Interviewer: The target is translation initiation factor 2 from Zymobacter, possibly a single domain of it: MIDSMQDGSVDSGMQVDGLMDEYRKIIEHSERMVRKAQEGEWDALVNEGMEYLVQAEQLSSVGDTQLSFSQRRERQVYLQRLLDNDRKIREQLDVRLKELGTLMAEEEQRIRTHKVSNAYQRFSGS

The starting nanobody, numbered sequentially along its chain, is: QVQLVETGGGLVQPGGSLRLSCTASGFTASLPFMTWYRQAPGKQRELVAVILSNERLTNYTDSVRGRFTISRDNTKNMVYLQMNSLKPEDTAVYYCNVIWNDSWGQGTQVTVSS

The predicted pose of the binder on its target:
Amino acid sequence: MIDSMQDGSVDSGMQVDGLMDEYRKIIEHSERMVRKAQEGEWDALVNEGMEYLVQAEQLSSVGDTQLSFSQRRERQVYLQRLLDNDRKIREQLDVRLKELGTLMAEEEQRIRTHKVSNAYQRFSGS
Amino acid sequence: QVQLVETGGGLVQPGGSLRLSCTASGFTASLPFMTWYRQAPGKQRELVAVILSNERLTNYTDSVRGRFTISRDNTKNMVYLQMNSLKPEDTAVYYCNVIWNDSWGQGTQVTVSS
């Protein structure tokens, strides 16, 4: 092996060496985010989500042509777990959105039954 | 596979505003994260903003916080980036994407020049 170890792999993003270690780290990150979503810690979820998104973009930059068949299979296992966790986060967000929609509809109905809509509109239209 | 189309870029003076739009097709289930990135000439692509599928939770990179606002309409599979108080440093090609997708759209050029 005569070539320099600088043949561009460092500049094009994450090196193939250690890629699977980085996937294992981001899975731990993803699992913490699932727990935050389940516990309703939404500000913490969003803040950690920024770091998660940066790591995910870096990992996605390593294309199939840089990986062996065995490495591509291992990556697929990790990606499936990450996508499953993303789906779990999405499900918790959907639950929250549905709960907020129900509360808003109940409040609108309460306002209509008390005939305060004109007064409320004067104050809510700011 | 996801197809992403970014529009709304243009030439604007410092202090001006633009609104970018992103249409996502071929992947109709809302993922938890929709994002905007940008890439200036000769630089790596950087994260700009994120919005979660509940349309309310957002975050931004520090250089745009307070000036840019991300929003989304899940019923139309649309994501927007309202860009106010634009600076020359905001000049870049802007891309939207979803997490884990390696197929980027063409992006939309934003140029802030006096």

Designer: Every structure and outcome here comes from a model's predictions, and nothing is measured experimentally.

Interviewer: The first trial changes the nanobody's Ser53 to Ile. What happens?

Designer: This CDR2 serine grazes the target's Arg90, Leu93 and Asp94. The change is predicted to be neutral and is not kept. Isoleucine rests against Leu93 and Leu97, and the binder's Ala29 backbone gains a hydrogen bond to Arg90, without evident benefit.

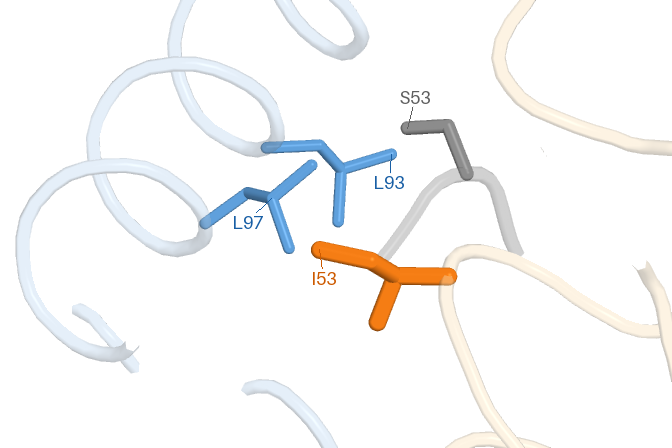
Ser53 to Ile near target Leu93 and Leu97, with the old binder laid onto the new pose, the old side chain gray, the new orange and target residues blue. In every panel, a dashed line is a polar contact in that particular model; the text follows the consensus of the predictions, so the two can differ.

Interviewer: And Ser53 to Arg?

Designer: Replacing the same lightly engaged serine, arginine underperforms in silico. It forms a salt bridge with the target's Asp94, but the binder's Leu52 loses target Leu45. An exposed charge pair may not repay that lost hydrophobic contact.

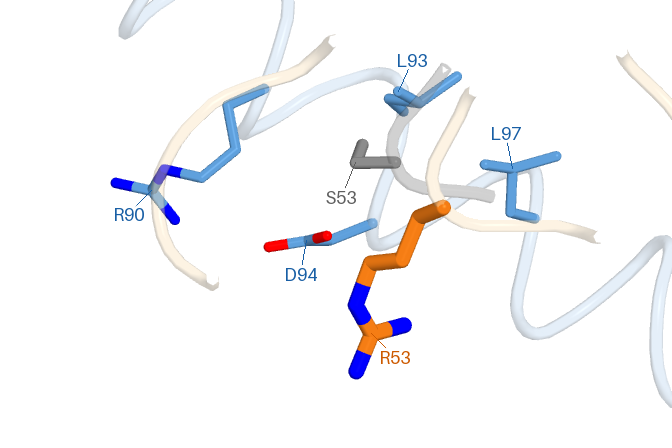
Ser53 to Arg, with target Arg90, Leu93, Asp94 and Leu97.

Interviewer: What about Phe33 to Val, in CDR1?

Designer: The ring lies against the target's Met33, Tyr52 and Leu53. With valine the nanobody is far less likely to bind, by the model, and has no reliable placement. Valine is probably too small to cover this hydrophobic patch.

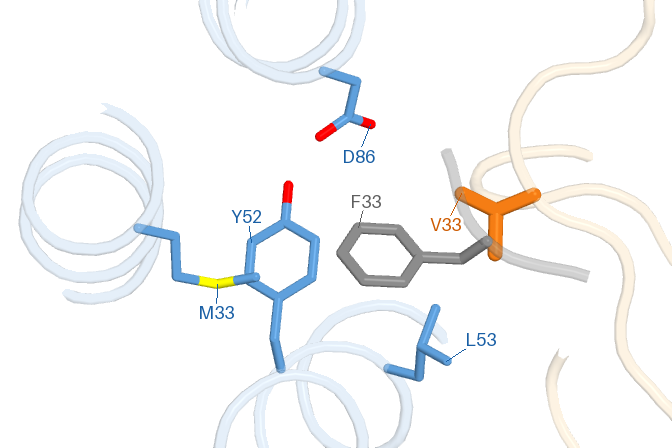
Phe33 to Val, with target Met33, Tyr52, Leu53 and Asp86.

Interviewer: How does Asn59 to Asp fare?

Designer: This CDR2 asparagine contacts the target's Val46 and Met50 and hydrogen-bonds to its Asn47. The change is predicted to be strongly deleterious, leaving the pose uncertain. The shape is similar, so the likely problem is a negative charge beside nonpolar side chains.

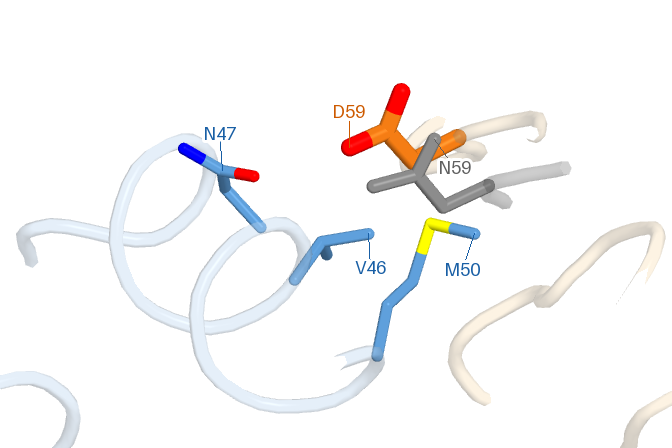
Asn59 to Asp, with target Val46, Asn47 and Met50.

Interviewer: In CDR3, what does Ile99 to Phe do?

Designer: Isoleucine nestles against the target's Tyr52, Leu53 and Ala56. The variant is a much poorer predicted binder, with no dependable complex. Both residues are hydrophobic, which suggests the ring is too bulky to sit against this helix.

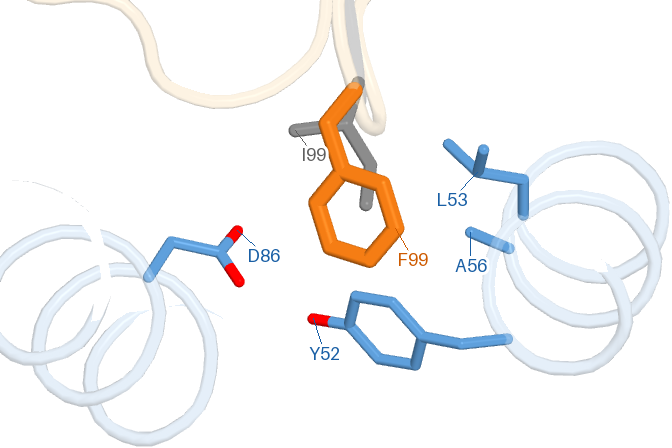
Ile99 to Phe laid onto the earlier design's pose, with target Tyr52, Leu53, Ala56 and Asp86.

Interviewer: What comes of Asn59 to Gly?

Designer: This removes the side chain that meets the target's Val46, Met50 and Asn47. It outperforms in silico and becomes the reference. Glycine only brushes Val46 and Met50, and the hydrogen bond is gone. Taken with aspartate, this suggests that a polar group is costly here, though backbone flexibility could also contribute.

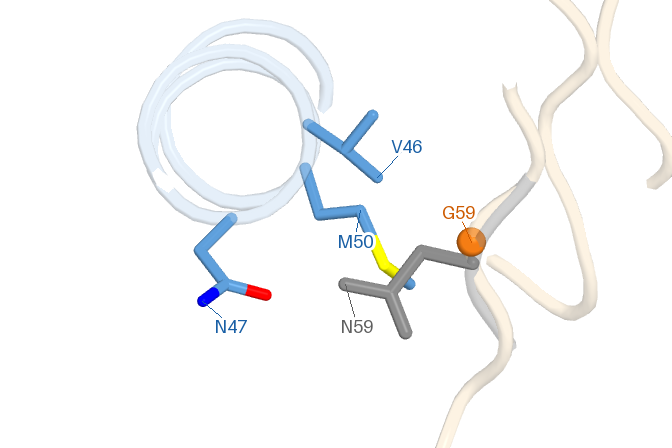
Asn59 to Gly, with target Val46, Asn47 and Met50.

Interviewer: With Gly59 in place, how about Ile99 to Val?

Designer: This shortens the side chain facing the target's Tyr52, Leu53 and Ala56. Predicted binding is about level, so isoleucine stays. Valine holds Tyr52 and Leu53 but misses Ala56. The binder's Phe33, Arg56 and Trp100 also lose links to target Gly49, Leu100 and Asp86, respectively. The site seems to accept shrinking more readily than enlargement.

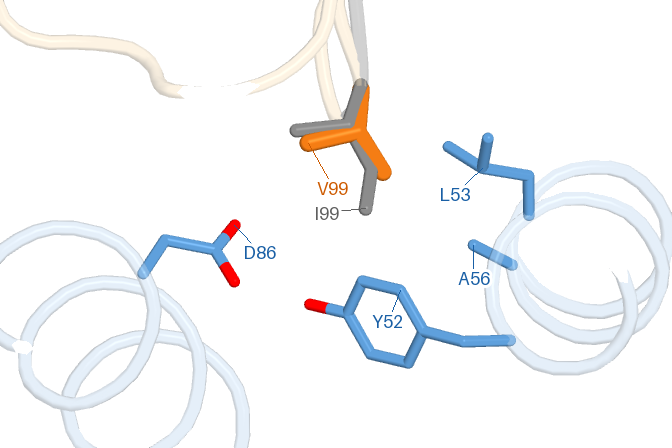
Ile99 to Val, with target Tyr52, Leu53, Ala56 and Asp86.

Interviewer: And Phe33 to Ile?

Designer: In the reference, the ring covers the target's Met33, Gly49, Tyr52 and Leu53. Isoleucine is predicted to weaken binding sharply, and the model cannot settle on a pose. Since valine behaves likewise, the patch probably needs the ring's reach and flat face as well as its hydrophobicity.

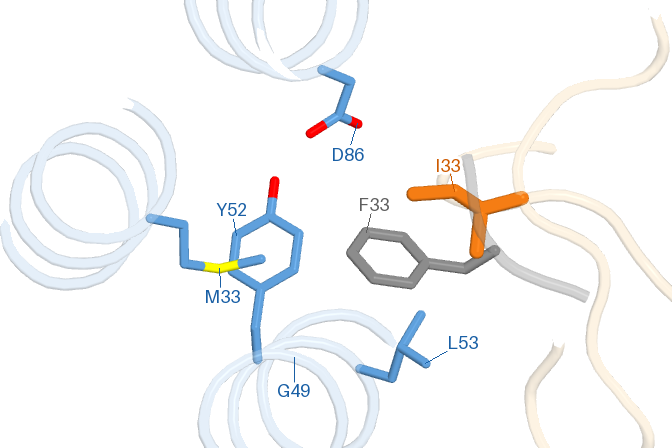
Phe33 to Ile, with target Met33, Gly49, Tyr52, Leu53 and Asp86.

Interviewer: What happens with Trp100 to Leu?

Designer: This CDR3 tryptophan sits among the target's Tyr23, Ile26, Tyr52, Ala56, Leu79, Leu82 and Leu83, hydrogen-bonding to Tyr52 and Asp86. The variant underperforms badly in silico, without a trustworthy pose. Leucine presumably underfills the pocket, and its side chain cannot form hydrogen bonds.

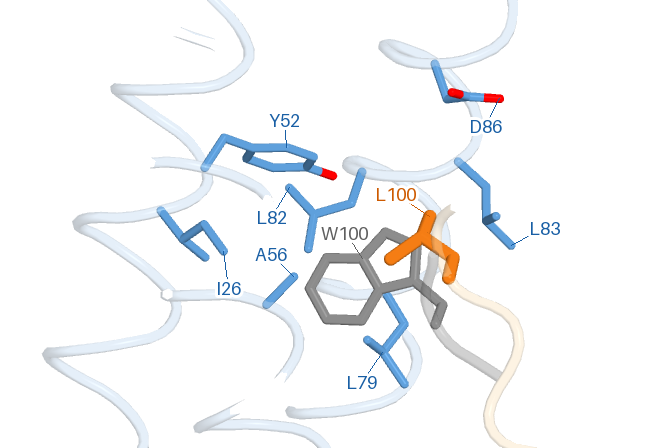
Trp100 to Leu, with target Ile26, Tyr52, Ala56, Leu79, Leu82, Leu83 and Asp86.

Interviewer: And its neighbor, Asn101 to Val?

Designer: Asn101 has no consistent contact with the target. The change is predicted to be neutral and is set aside. Valine makes no lasting contact either, which probably explains the tolerance. Elsewhere, the binder's Tyr37 gains a hydrogen bond to the backbone of target Leu53, while the links lost with Val99 lapse again.

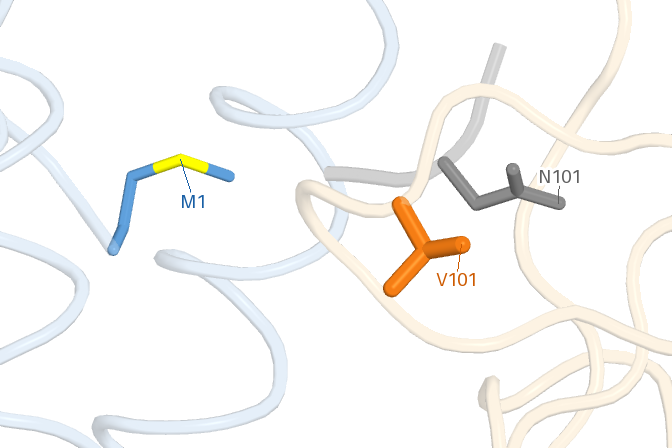
Asn101 to Val, with target Met1.

Interviewer: Back in CDR1, what about Ser30 to Glu?

Designer: Serine just skims the target's Arg90. The variant is about as likely to bind, by the model, so the reference stands. Glutamate approaches target Arg87 and Arg90 without forming a salt bridge, and the binder's Arg56 loses target Leu100. Opposite charges nearby apparently add little unless they engage.

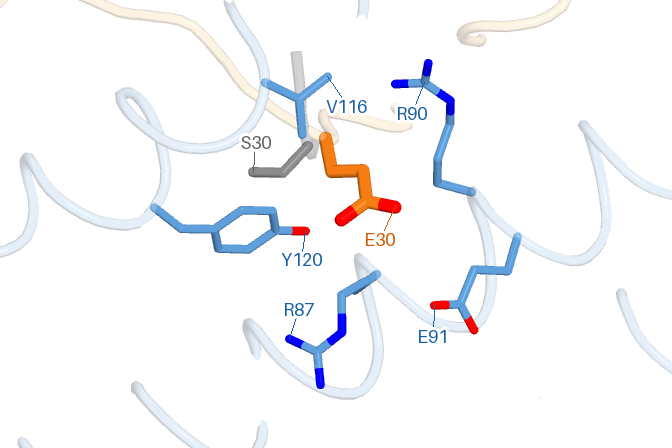
Ser30 to Glu, with the old binder laid onto the new pose, showing target Arg87, Arg90 and Glu91.

Interviewer: How does Ile99 to Phe fare on the Gly59 background?

Designer: Isoleucine still meets the target's Tyr52, Leu53 and Ala56. Phenylalanine is again predicted to be strongly deleterious, with no reliable pose. Seeing this on both backgrounds supports a local limit on size.

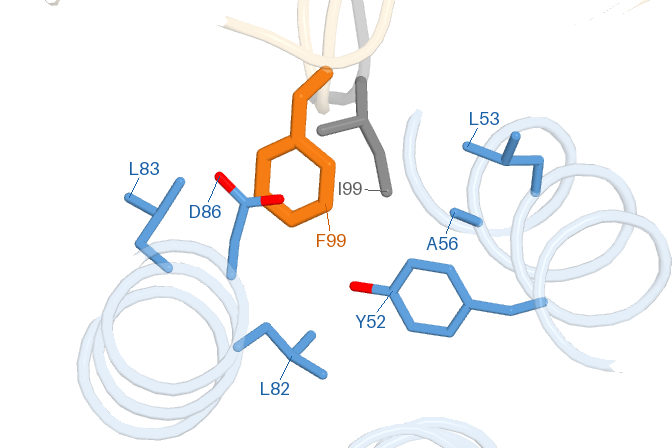
Ile99 to Phe, with target Tyr52, Leu53, Ala56, Leu82, Leu83 and Asp86.

Interviewer: What does Leu57 to Ala do?

Designer: This CDR2 leucine leans on the target's Trp42 and Val46. Predicted binding hardly moves, and leucine stays. Alanine keeps both partners, while the binder's Leu52 and Arg56 reach Trp42 and its Asn54 reaches Leu97. Meanwhile, binder Pro32, Phe33 and Tyr37 lose target Arg90, Tyr52 and Glu57, respectively. The gains and losses may cancel.

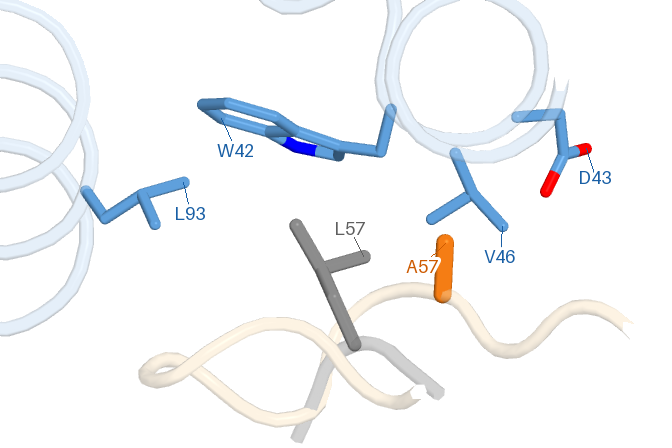
Leu57 to Ala, with target Trp42, Asp43, Val46 and Leu93.

Interviewer: And Asn54 to Phe, in the same loop?

Designer: Asparagine rests on the target's Leu93. The variant is a poorer predicted binder. The ring contacts target Leu97 instead, and the binder's Ser30 settles against Arg90. These contacts do not clearly explain the decline.

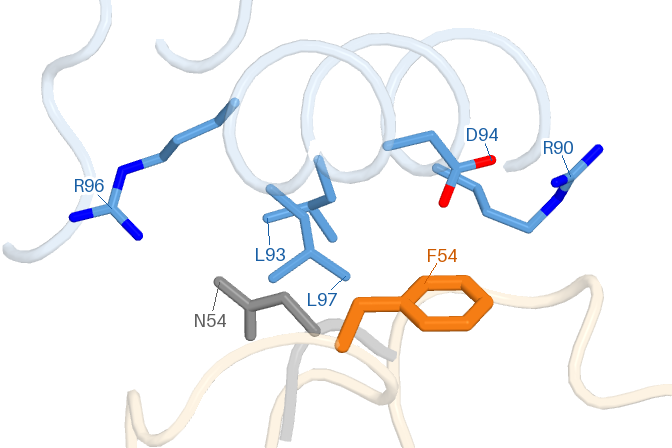
Asn54 to Phe, with target Arg90, Leu93, Asp94, Arg96 and Leu97.

Interviewer: What about Pro32 to Arg?

Designer: This CDR1 proline sits against the target's Asp86, Ile89 and Arg90. Arginine is predicted to weaken binding. It only grazes Leu83 and Arg90, and the binder's Ser53 picks up Leu93. More tellingly, the binder's Phe33 leaves target Met33, Gly49 and Leu53 for Asp86 and Ile89. Displacing that ring is the likely cost.

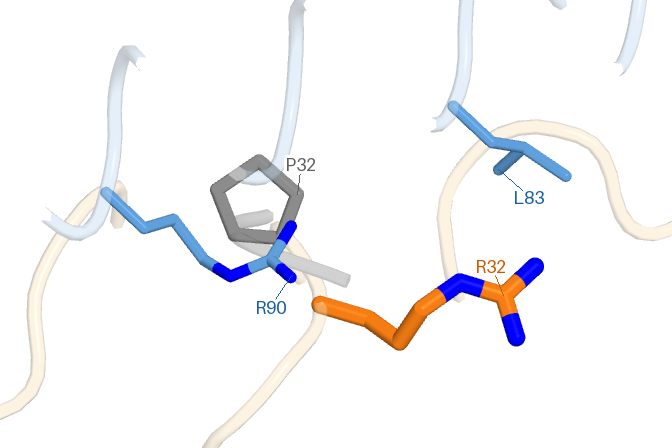
Pro32 to Arg, with the old binder laid onto the new pose, showing target Leu83 and Arg90.

Interviewer: How does Asp102 to Asn turn out?

Designer: This CDR3 aspartate makes no persistent target contact. The change is neutral in silico and is not carried forward. Asparagine touches the target's Ser60 and hydrogen-bonds to its backbone, while the binder's Arg56 loses target Leu100. A hydrogen bond at the rim may merely replace one with water.

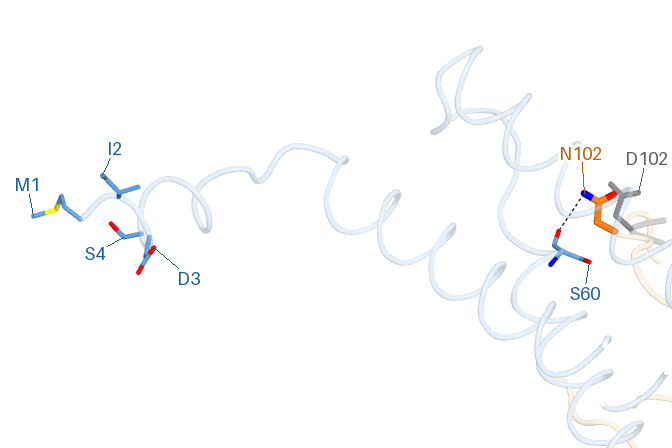
Asp102 to Asn, with target Ser60 and Met1 through Ser4.

Interviewer: And Leu31 to Arg?

Designer: This CDR1 leucine lightly touches the target's Leu83, Asp86 and Arg90. With arginine the design is less likely to bind, by the model. The new side chain skims Arg90 and Asp94 without a salt bridge, and the binder's Arg56 again loses target Leu100. Repulsion from Arg90 or altered loop shape is possible, but the contacts leave the cause open.

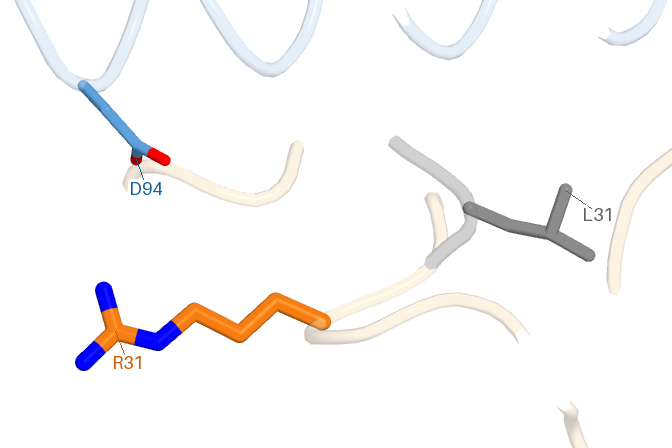
Leu31 to Arg, with the old binder laid onto the new pose, showing target Asp94.

Interviewer: What happens with Pro32 to Leu?

Designer: Again, proline contacts the target's Asp86, Ile89 and Arg90. Leucine is predicted to be beneficial, and this becomes the reference. It keeps those partners, while the binder's Ala29 gains target Leu83 and its Ser30 hydrogen-bonds to Asp86. Binder Tyr37 and Arg56 lose target Glu57 and Leu100, respectively. Leucine plausibly lets the loop settle closer while, unlike arginine, leaving Phe33 seated.

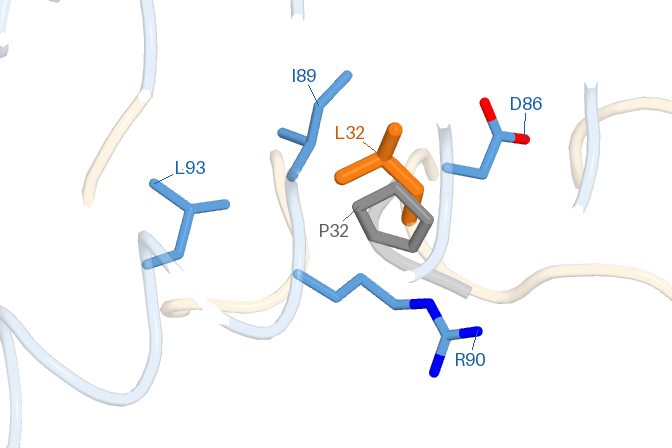
Pro32 to Leu, with target Asp86, Ile89, Arg90 and Leu93.

Interviewer: Which design is best overall?

Designer: The one carrying Asn59 to Gly and Pro32 to Leu, a far better predicted binder than the start, with a confidently modelled interface: QVQLVETGGGLVQPGGSLRLSCTASGFTASLLFMTWYRQAPGKQRELVAVILSNERLTGYTDSVRGRFTISRDNTKNMVYLQMNSLKPEDTAVYYCNVIWNDSWGQGTQVTVSS

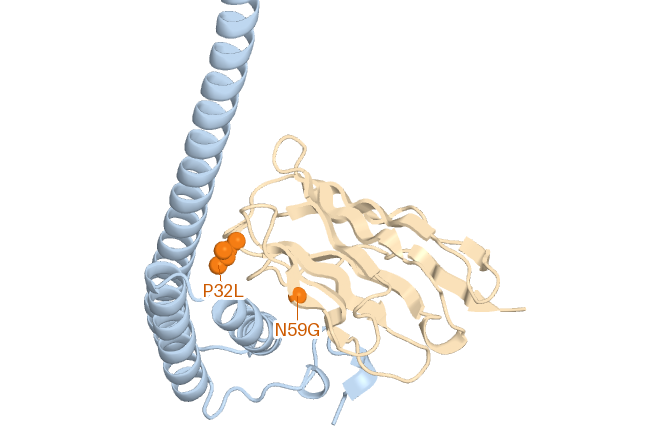
The final complex, with the target pale blue, the binder pale orange and side chains differing from the start as orange spheres.

Interviewer: So what does this target want from a binder?

Designer: The predictions favor close hydrophobic fit against its helices. The binder's Trp100 fills the pocket around target Ile26, Tyr52, Leu79, Leu82 and Leu83 and hydrogen-bonds to Asp86, while its Phe33 covers target Met33, Gly49, Tyr52 and Leu53. Both appear to need their aromatic rings. Binder position 99 suits a compact branched residue, isoleucine or valine. Position 32 favors leucine beside target Ile89, and position 59 favors glycine opposite target Val46 and Met50. The binder's Thr35, Leu47, Val50 and Leu52 add further packing, though no trial tests them.

The predictions argue against shrinking those aromatic anchors, and against phenylalanine at binder positions 54 or 99, aspartate at 59, and arginine at 31, 32 or 53. Positions 30, 57, 101 and 102 tolerate the changes tried, but an added salt bridge or hydrogen bond at the edge does not by itself improve predicted binding.